# Mutational Analysis of a Nanobody Interface on an Rv3235 Family Protein

The target is an Rv3235 family protein from Nocardiaceae; the sequence used may be a single domain of it.

Target sequence: MTPGERQASDDAQRGAEHALRLILEVLDRRRATARLGGLFTPTVVESLKTLVNSQPPGQSLGTASLRRVHVSRCAKNSAEVFGTYARGPRIFAVAARLEYRKTARHSGWTVTSVRIR

Starting nanobody, numbered sequentially along the chain: QVQLQESGGGLVQPGGSLRLSCAASGSISSDALLGWYRQPPGKQREWVATIVEADFIFYADSVKGRFAISRDNAKNTVYLQMNDLKPEDTAVYYCNAYENGKSSWGQGTQVTVSS

Structure prediction before any mutation:
């Protein structure tokens, strides 16, 4: 792995960790979906609202604590992100898809899919 | 870095089944991310299925209910059972392992679904 590829990999890891942390904060009602900015597509924002209203699995066990984050760059403009998190003694998983998007108002990585297990 | 080798691809009719295998050169940690990706003709490589830390499985919407990912730790092998195959499943299929901040890819195996 070249130095440039190593730096890009480290940046993708930090970005993915940030995205997953925001998702968990929303699920724990510690962040309103309005505070997500343009980092999430409208479809994902609606999915997160639904998950919050249906009370995420294990919410009674405590606040989600992010454990591990894995980033798989399968293409230049997309990445699949997977993470595990703890609520008390139990472990759960979250998956997200990140796509690089450029619009008239903003460019950058956007979360286009979220799944919780 | 582990080396991965896919096998099991081939030509199959729509509705058919194939089982892909991905052999690893060494032991793969239970903390690893193991997955399958595919590259259809003329398109970018896209995600298919992943096992997260041996316990959690995710599928792309396009294959959910038709494909099943699994692993055999004793054989250091990951599998993709593909059922009810469709022409749009035609692609080169790649195995991927992510461990300790590093990603390893196989060389790919061709799957062609055609009448």
């Amino acid at each position: 792995m070249t130095p440039g590829e190593r730096q890009a990999s480290d940046d993708a890891q930090r970005g993915a960790e940030h995205a997953l942390r925001l998702i968990l904060e929303v699920l724990d009602r510690r962040r309103a979906t309005a505070r997500l900015g343009g980092l999430f597509t409208p479809t994902v924002v609606e999915s997160l609202k639904t998950l919050v209203n249906s009370q995420p699995p294990g919410q009674s066990l405590g606040t989600a604590s992010l454990r591990r984050v894995h980033v798989s760059r399968c293409a230049k403009n997309s990445a699949e992100v997977f993470g595990t998190y703890a609520r008390g003694p139990r472990i759960f998983a979250v998956a997200a898809r990140l796509e690089y998007r450029k619009t008239a108002r903003h460019s950058g990585w956007t979360v286009t899919s979220v799944r919780i297990r | 870095q582990v080396q991965l080798q896919e096998s099991g691809g081939g030509l199959v009719q729509p509705g058919g089944s194939l089982r892909l295998s991905c052999a690893a050169s060494g032991s793969i940690s239970s903390d690893a991310l193991l997955g399958w990706y595919r590259q259809p003709p003329g398109k970018q490589r896209e995600w298919v299925a992943t096992i997260v830390e041996a316990d959690f499985i995710f599928y792309a919407d396009s294959v959910k209910g038709r494909f099943a990912i699994s692993r055999d730790n004793a054989k250091n092998t990951v599998y993709l059972q593909m059922n009810d195959l469709k022409p749009e499943d035609t692609a080169v299929y790649y195995c991927n392992a992510y461990e300790n901040g590093k990603s390893s890819w196989g060389q790919g195996t061709q799957v062609t679904v055609s009448s």

Every structure described here, and every effect on binding, is the output of a structure prediction model and its scoring of the interface; nothing has been measured.

## Round 1: Tyr98His + Gly101Tyr

Both mutations fall in CDR3 of the nanobody. In the starting design, Tyr98 lies against His70 and Val71, on a strand of the target, while Gly101 has no side chain and makes no steady contact with the target. The round replaces the first with a smaller, more polar ring and gives the second a large aromatic one.

Predicted affinity rises, and the double mutant becomes the incumbent. His98 still rests against His70, and its side chain now hydrogen-bonds to the backbone of Val71. Tyr101 reaches Gln13, on a helix of the target. A plausible reason is that the pair adds a polar contact and new aromatic surface together, but this round cannot divide the credit between them.

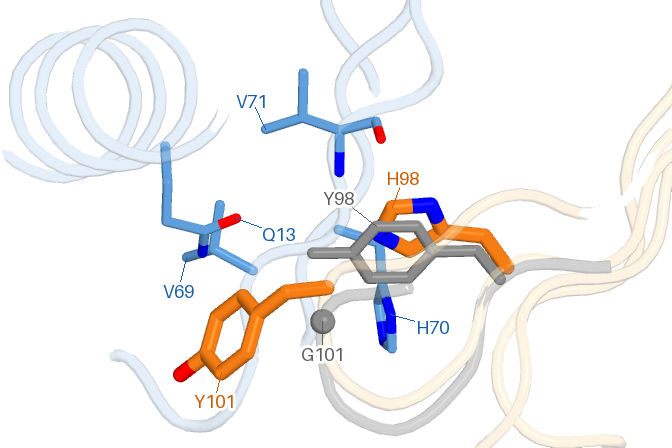
Close-up of Tyr98His and Gly101Tyr, with the old side chains in gray, the new ones in orange and the target's Gln13, Val69, His70 and Val71 in blue. In every panel, a dashed line is a polar contact in that particular model; some don't hold up in repeat predictions, and the text doesn't count them.

## Round 2: Leu33Ala

Leu33 sits in CDR1, where its side chain touches His70 and Phe82 of the target. Alanine keeps the position nonpolar but removes most of its bulk.

With this single mutation predicted affinity rises again, and Ala33 joins His98 and Tyr101 in the incumbent. The direct contact shrinks, since Ala33 touches only His70. The gains appear around it: Tyr37 now lies against Ser72, the Arg45 side chain hydrogen-bonds to the backbone of Cys74, and the backbone of His98 hydrogen-bonds to His70. The smaller side chain probably lets its neighbors settle closer to the target, which would repay the lost contact with Phe82.

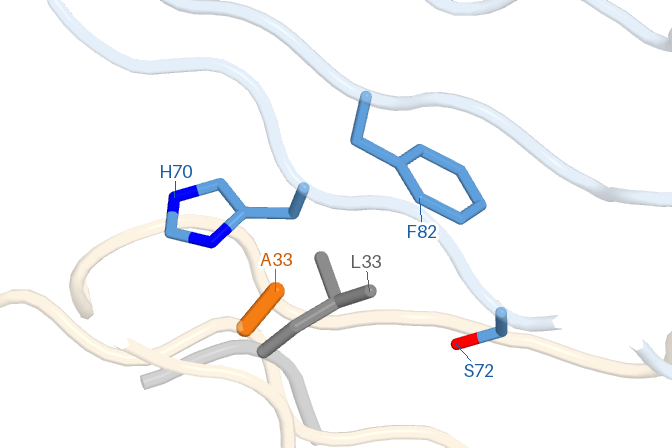
Close-up of Leu33Ala, with the target's His70, Ser72 and Phe82.

## Round 3: Phe58Ile + Asn96Gly

Phe58, in CDR2, touches more of the target than most binder residues do: Phe82, Ala93, Val94, Ala95, Arg115 and Arg117. Asn96, in CDR3, hydrogen-bonds to Ser72. The round trims the first to a branched aliphatic side chain and strips the second of its side chain altogether.

Predicted affinity falls, so the incumbent keeps Phe58 and Asn96. Ile58 holds on to only Ala95 and Arg115, and Gly96 has no steady contact. New contacts elsewhere, including one from His98 to Ser72, do not make up the difference. The likely cause is lost contact at one or both positions, and the round does not say which matters more.

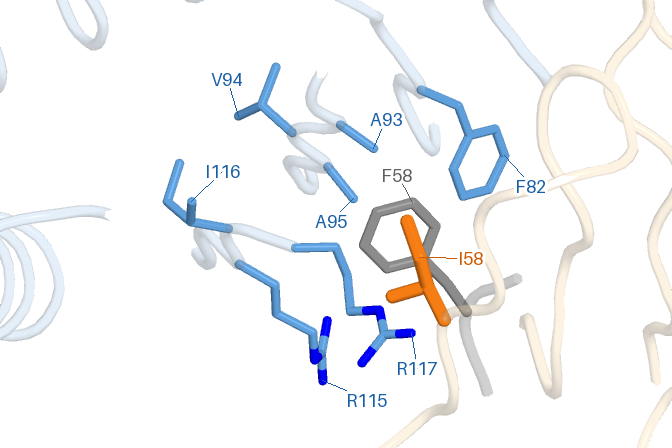
Close-up of Phe58Ile, with the target's Phe82, Ala93, Val94, Ala95, Arg115, Ile116 and Arg117.

## Round 4: Tyr59Asn + Tyr101Trp

Tyr59, next to Phe58 in CDR2, contributes a hydrogen bond from its backbone to Arg115 of the target. Tyr101 in CDR3 lies against Gln13. Asparagine makes the first side chain smaller and more polar, and tryptophan enlarges the second.

The result is level: predicted affinity neither rises nor falls appreciably, and the incumbent stands. Trp101 spreads over Asp10, Gln13 and Arg14, whereas Asn59 has only marginal contact with Arg115. Lys64 of the binder also no longer sits close to the like-charged Arg117. The wider aromatic contact may be offset by the weaker one at position 59, though the pair leaves this open.

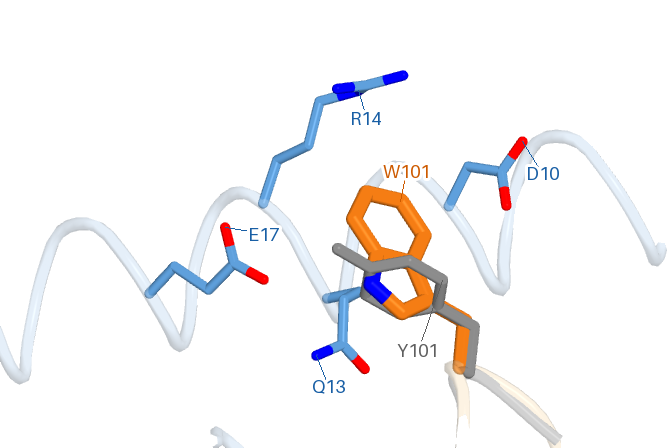
Close-up of Tyr101Trp, with the target's Asp10, Gln13, Arg14 and Glu17.

## Round 5: Ile57Thr + His98Tyr

Ile57 in CDR2 meets the target through its backbone, which hydrogen-bonds to Arg117. His98 now does a good deal: it lies against His70 and Val71, hydrogen-bonds to His70 through both side chain and backbone, and reaches the backbone of Val71 with its side chain. The second mutation restores the tyrosine of the starting design, this time with Ala33 and Tyr101 in place.

The double mutant loses predicted affinity and is set aside. Thr57 keeps the backbone hydrogen bond to Arg117. Tyr98 still lies against His70 and Val71 and gains a hydrogen bond to Gln13, but its hydrogen bonds to His70 and to the Val71 backbone are gone. Those lost polar contacts are a reasonable explanation, although Thr57 cannot be cleared by this round alone.

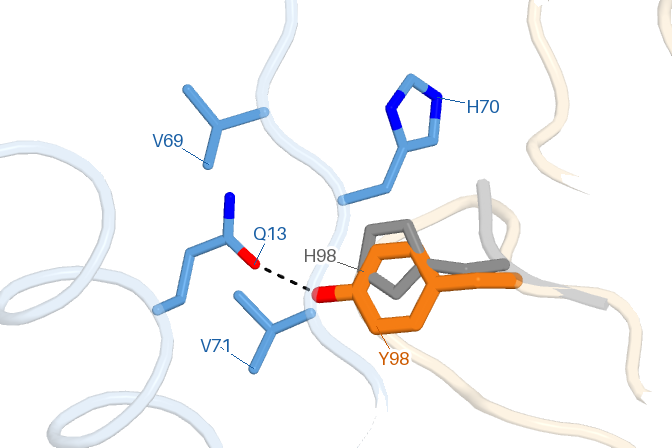
Close-up of His98Tyr, with the target's Gln13, Val69, His70 and Val71.

## Round 6: Phe56Asn

Phe56 is another aromatic residue of CDR2, lying against Thr84, Ile91, Phe92 and Ala93 of the target. Asparagine exchanges this broad nonpolar surface for a short polar side chain.

Despite the size of the change, predicted affinity stays about where it was, and Phe56 is retained. Asn56 touches only Ala93. Nearby, Val52 shifts from Phe82 to Thr84, and Glu53 gains contact with Ile91 while losing its contacts with Arg68 and His70. Such rearrangement may compensate for the missing ring, but the contacts do not settle why the balance comes out so even.

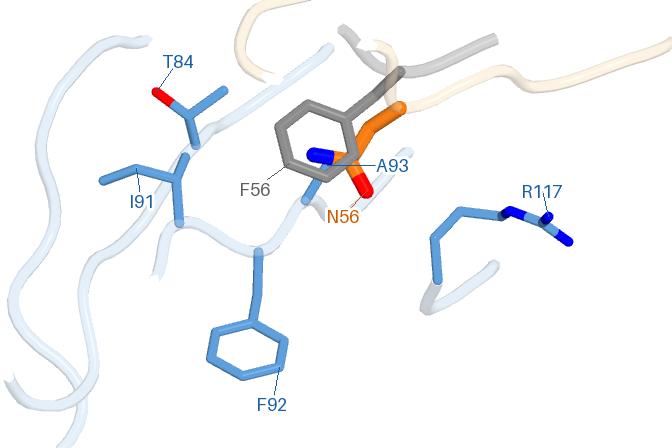
Close-up of Phe56Asn, with the target's Thr84, Ile91, Phe92, Ala93 and Arg117.

## Round 7: Phe56Met + Phe58Trp

Here both CDR2 phenylalanines change at once. Phe56 covers Thr84, Ile91, Phe92 and Ala93; Phe58 covers Phe82, Ala93, Val94, Ala95, Arg115 and Arg117. Methionine is nonpolar but flexible, and tryptophan is a larger aromatic.

Predicted affinity falls for the pair, and neither mutation is carried forward. Met56 gives up only Thr84 and Trp58 only Arg117, so most direct contacts survive. Around them, Tyr37 loses Glu80, Val52 loses Phe82 and Glu53 loses Arg68. Tryptophan may simply be too large for the space phenylalanine fills, but with Met56 present this remains a suspicion.

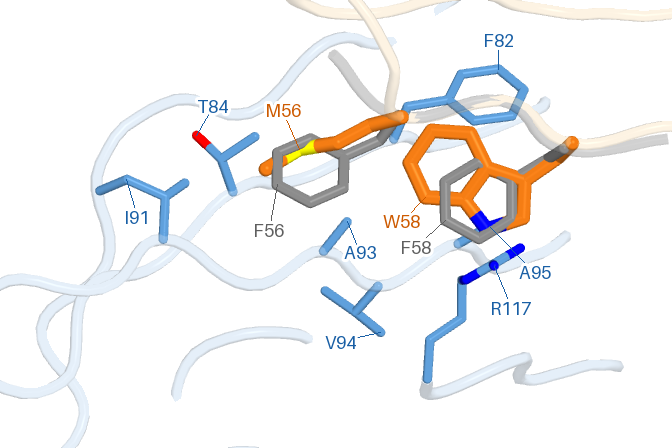
Close-up of Phe58Trp and Phe56Met, with the target's Phe82, Thr84, Ile91, Ala93, Val94, Ala95 and Arg117.

## Round 8: Ala33Gly + Phe58Glu

Ala33 touches His70, and Phe58 has the broad contact already described, with Phe82, the stretch from Ala93 to Ala95, and the two arginines 115 and 117. Glycine removes the last side-chain atom at position 33. Glutamate puts a negative charge at position 58.

Predicted affinity falls far below that of the incumbent, which is unchanged. The model no longer places the complex reliably, so no new contacts can be read for either residue. Setting a charge among Phe82, Ala93, Val94 and Ala95 is the likelier cause, and the nearby arginines evidently do not rescue it; the share due to Gly33 is unknown.

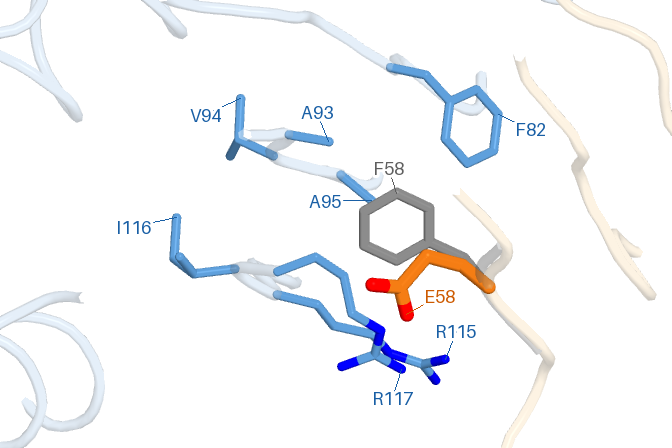
Phe58Glu laid onto the earlier design's pose, with the target's Phe82, Ala93, Val94, Ala95, Arg115, Ile116 and Arg117.

## Round 9: Ile57Leu

Position 57 returns, now alone. Ile57 hydrogen-bonds to Arg117 through its backbone, and its side chain has no listed contact with the target. Leucine is an isomer of isoleucine, branched at a different point.

No real change in predicted affinity follows, and Ile57 stays. Leu57 makes the same backbone hydrogen bond. Since both residues are nonpolar, similar in size and directed away from close contact, the swap probably alters little that the target can sense.

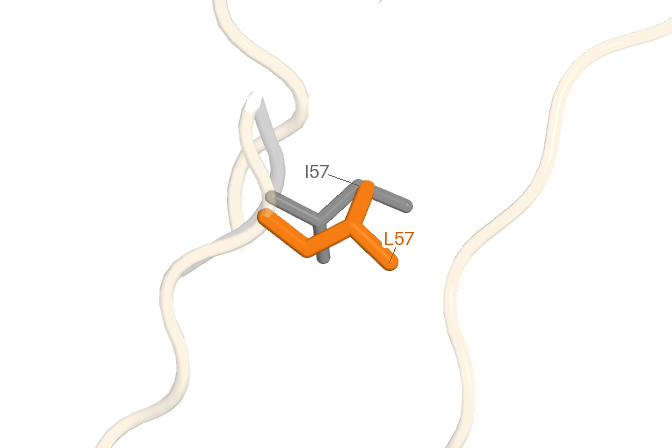
Close-up of Ile57Leu, where no target residue lies close enough to be drawn.

## Round 10: Ala32Asn

Ala32, in CDR1 beside Ala33, has only a glancing contact with His70 of the target. Asparagine is larger and can form hydrogen bonds.

The mutation leaves predicted affinity about level, and the incumbent keeps Ala32. Asn32 meets His70 no more firmly than alanine did, and the backbone hydrogen bond from His98 to His70 disappears. The added polar group seems to find no partner on the target, which would explain the absence of a gain.

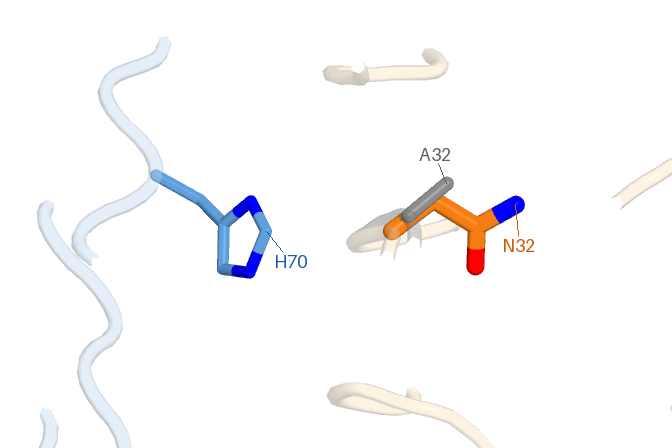
Close-up of Ala32Asn, with the target's His70.

## Round 11: Tyr101Asp

Tyr101 lies against Gln13 on the target's helix. Aspartate replaces its ring with a short, negatively charged side chain, near a helix that also carries Glu17.

Predicted affinity is essentially unmoved, and Tyr101 remains. Asp101 keeps its contact with Gln13 and adds a hydrogen bond to it, but also comes close to Glu17, which has the same charge. The new hydrogen bond and the repulsion may roughly cancel.

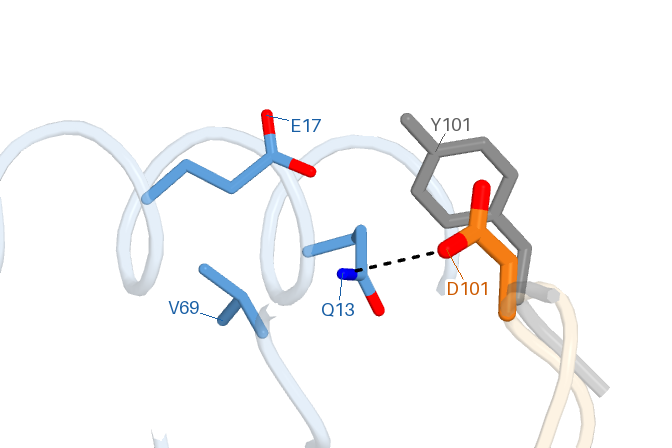
Close-up of Tyr101Asp, with the target's Gln13, Glu17 and Val69.

## Round 12: Phe58Arg

Position 58 is now tested without a companion. Phe58 still lies against Phe82, Ala93, Val94, Ala95, Arg115 and Arg117. Arginine is long and positively charged.

The drop in predicted affinity is large, and Phe58 is kept. As with the glutamate variant, the model gives no dependable placement, so the new contacts cannot be described. Because this mutation stands alone, the loss belongs to it. A charge is poorly suited to the nonpolar residues here, and this one would also face two arginines of like charge.

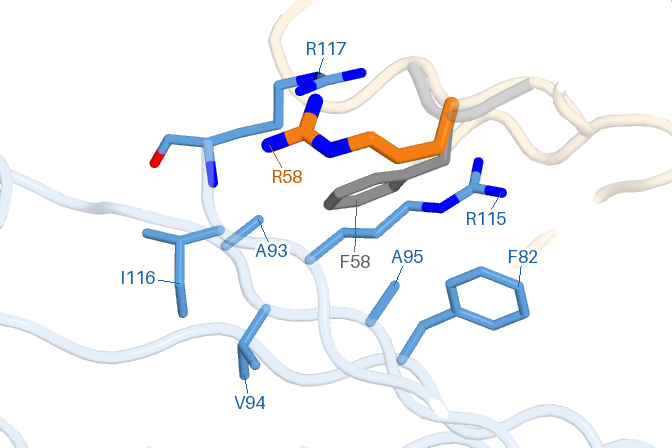
Phe58Arg laid onto the earlier design's pose, with the target's Phe82, Ala93, Val94, Ala95, Arg115, Ile116 and Arg117.

## Round 13: Tyr59Asn

This is one half of round 4, taken by itself. Tyr59 hydrogen-bonds to Arg115 through its backbone.

Predicted affinity again holds steady, and Tyr59 is retained. This time Asn59 preserves the backbone hydrogen bond, and Lys64 once more moves out of the close approach to Arg117. A contact made by the backbone can outlast a change of side chain, which probably accounts for the tolerance.

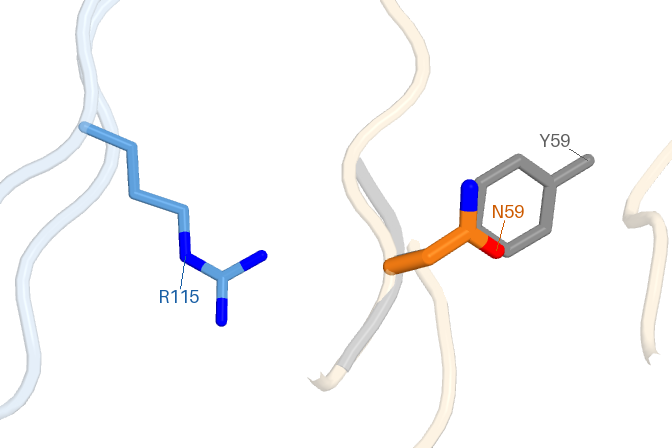
Close-up of Tyr59Asn, with the target's Arg115.

## Round 14: Asp31Thr + Tyr101Phe

Asp31 in CDR1 lies against Arg68 of the target and forms a salt bridge with it. Tyr101 lies against Gln13. Threonine removes the negative charge, and phenylalanine removes only the tyrosine's hydroxyl.

The pair scores about the same as the incumbent in predicted affinity, so neither mutation is adopted. Thr31 still touches Arg68 but without the salt bridge, and Phe101 still touches Gln13. The hydroxyl had no listed partner on the target, so its loss should cost little; the salt bridge also appears to count for less than its charges suggest.

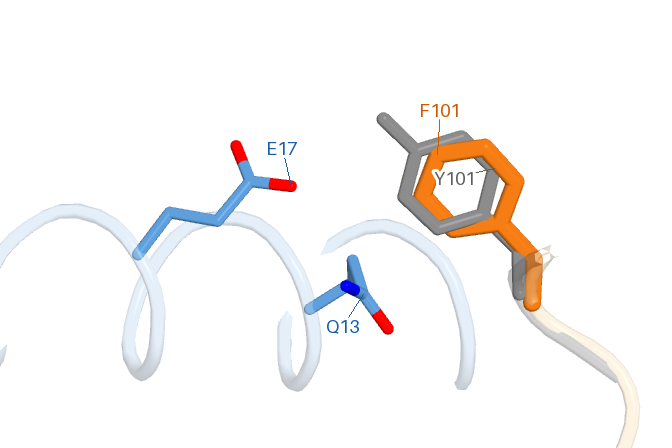
Close-up of Tyr101Phe, with the target's Gln13 and Glu17.

## Round 15: Phe56Ile + His98Tyr

Phe56 lies against Thr84, Ile91, Phe92 and Ala93. His98 holds His70 and Val71 through contact and hydrogen bonds. Isoleucine keeps position 56 nonpolar without the ring, and tyrosine reappears at position 98.

Predicted affinity falls, leaving the incumbent in place. Ile56 touches Phe92, Ala93 and Arg117. Tyr98 behaves as it did in round 5, gaining a hydrogen bond to Gln13 while losing those to His70 and the Val71 backbone. The same polar loss is the likely reason, with some doubt left by the change at position 56.

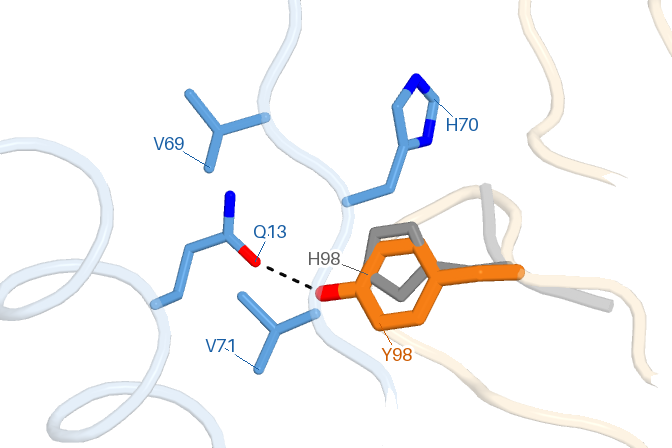
Close-up of His98Tyr, with the target's Gln13, Val69, His70 and Val71.

## Round 16: Phe56Ile

The isoleucine of round 15 is now tried with His98 intact. Phe56 again starts from its contacts with Thr84, Ile91, Phe92 and Ala93.

Alone, the mutation leaves predicted affinity about unchanged, and Phe56 stays. Ile56 touches Ile91, Phe92, Ala93 and Arg117, so a nonpolar side chain of another shape covers much of the same ground. The comparison also sharpens round 15: if Ile56 costs little by itself, the fall there most likely came from Tyr98.

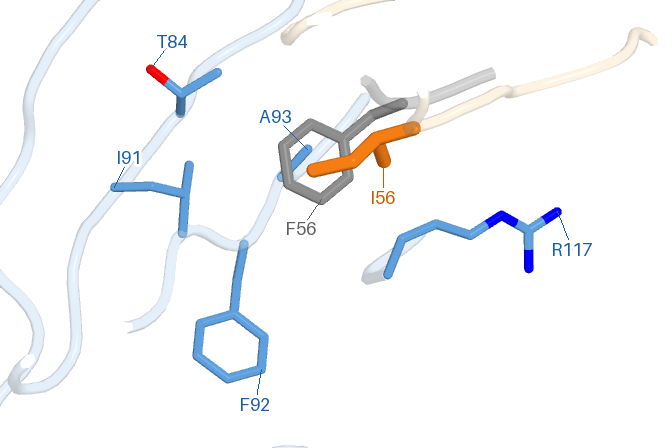
Close-up of Phe56Ile, with the target's Thr84, Ile91, Phe92, Ala93 and Arg117.

## Round 17: Asp31Phe

Asp31 has its contact and salt bridge with Arg68. Phenylalanine trades the charge for an aromatic ring.

Predicted affinity stays level once more, and Asp31 is kept. Phe31 rests against Arg68 but cannot form the salt bridge. Contact between the ring and the arginine may stand in for the lost charge pairing.

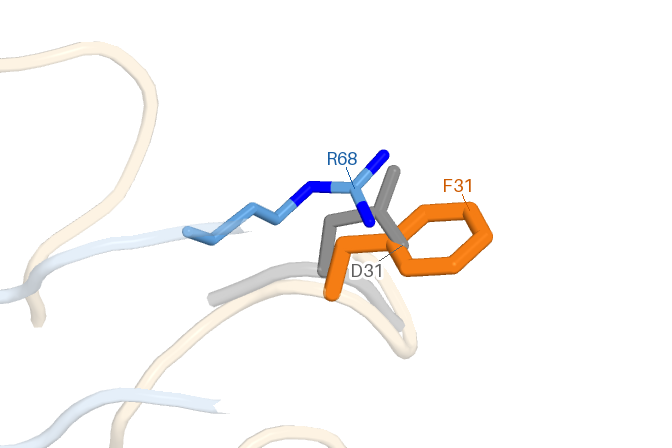
Close-up of Asp31Phe, with the target's Arg68.

## The Final Design

The best design is the incumbent set in round 2, the starting nanobody with Leu33Ala, Tyr98His and Gly101Tyr. Its predicted affinity is far above that of the start, and its modelled interface is confident.

Final sequence: QVQLQESGGGLVQPGGSLRLSCAASGSISSDAALGWYRQPPGKQREWVATIVEADFIFYADSVKGRFAISRDNAKNTVYLQMNDLKPEDTAVYYCNAHENYKSSWGQGTQVTVSS

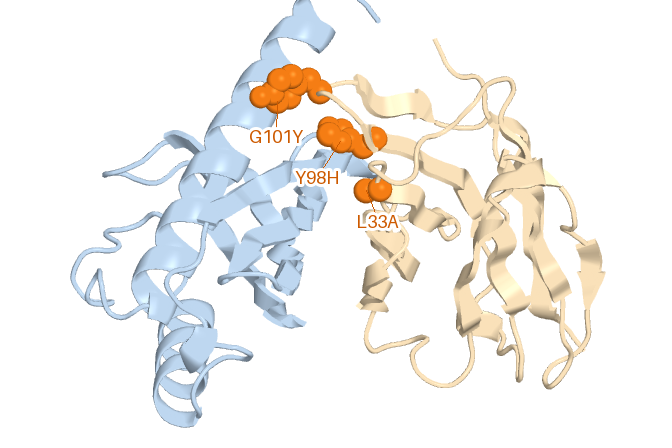
The whole final complex, with the target in pale blue, the binder in pale orange and the side chains that differ from the start as orange spheres.

## What This Target Wants from a Binder

The predictions favor, above all, a phenylalanine at position 58, set among Phe82, Ala93, Val94 and Ala95 of the target. Arginine alone is heavily penalized there, and glutamate fares as badly alongside Ala33Gly. Isoleucine and tryptophan also accompany losses, though each came with a second mutation. Charge is the clearest thing to avoid.

Position 98 favors histidine, which combines contact with His70 and Val71 with hydrogen bonds to both. Tyrosine accompanies a loss each time it returns, and the neutral result for Ile56 alone strengthens the case against it. Position 33 favors a small nonpolar residue, alanine over leucine; glycine was never tested alone. Asn96 is best kept for its hydrogen bond to Ser72, on weaker evidence, since its only replacement came with Phe58Ile.

Other positions are more forgiving. Position 101 accepts tyrosine or aspartate, and seemingly phenylalanine or tryptophan, against Gln13. Position 56 accepts phenylalanine, isoleucine or asparagine, and position 31 does not depend on its salt bridge to Arg68. Ala32Asn, Ile57Leu and Tyr59Asn change little, so these sites offer room for other design needs more than for predicted affinity. Trp47, Glu53 and Asp61 also contact the target, but they were never varied, and their importance remains open.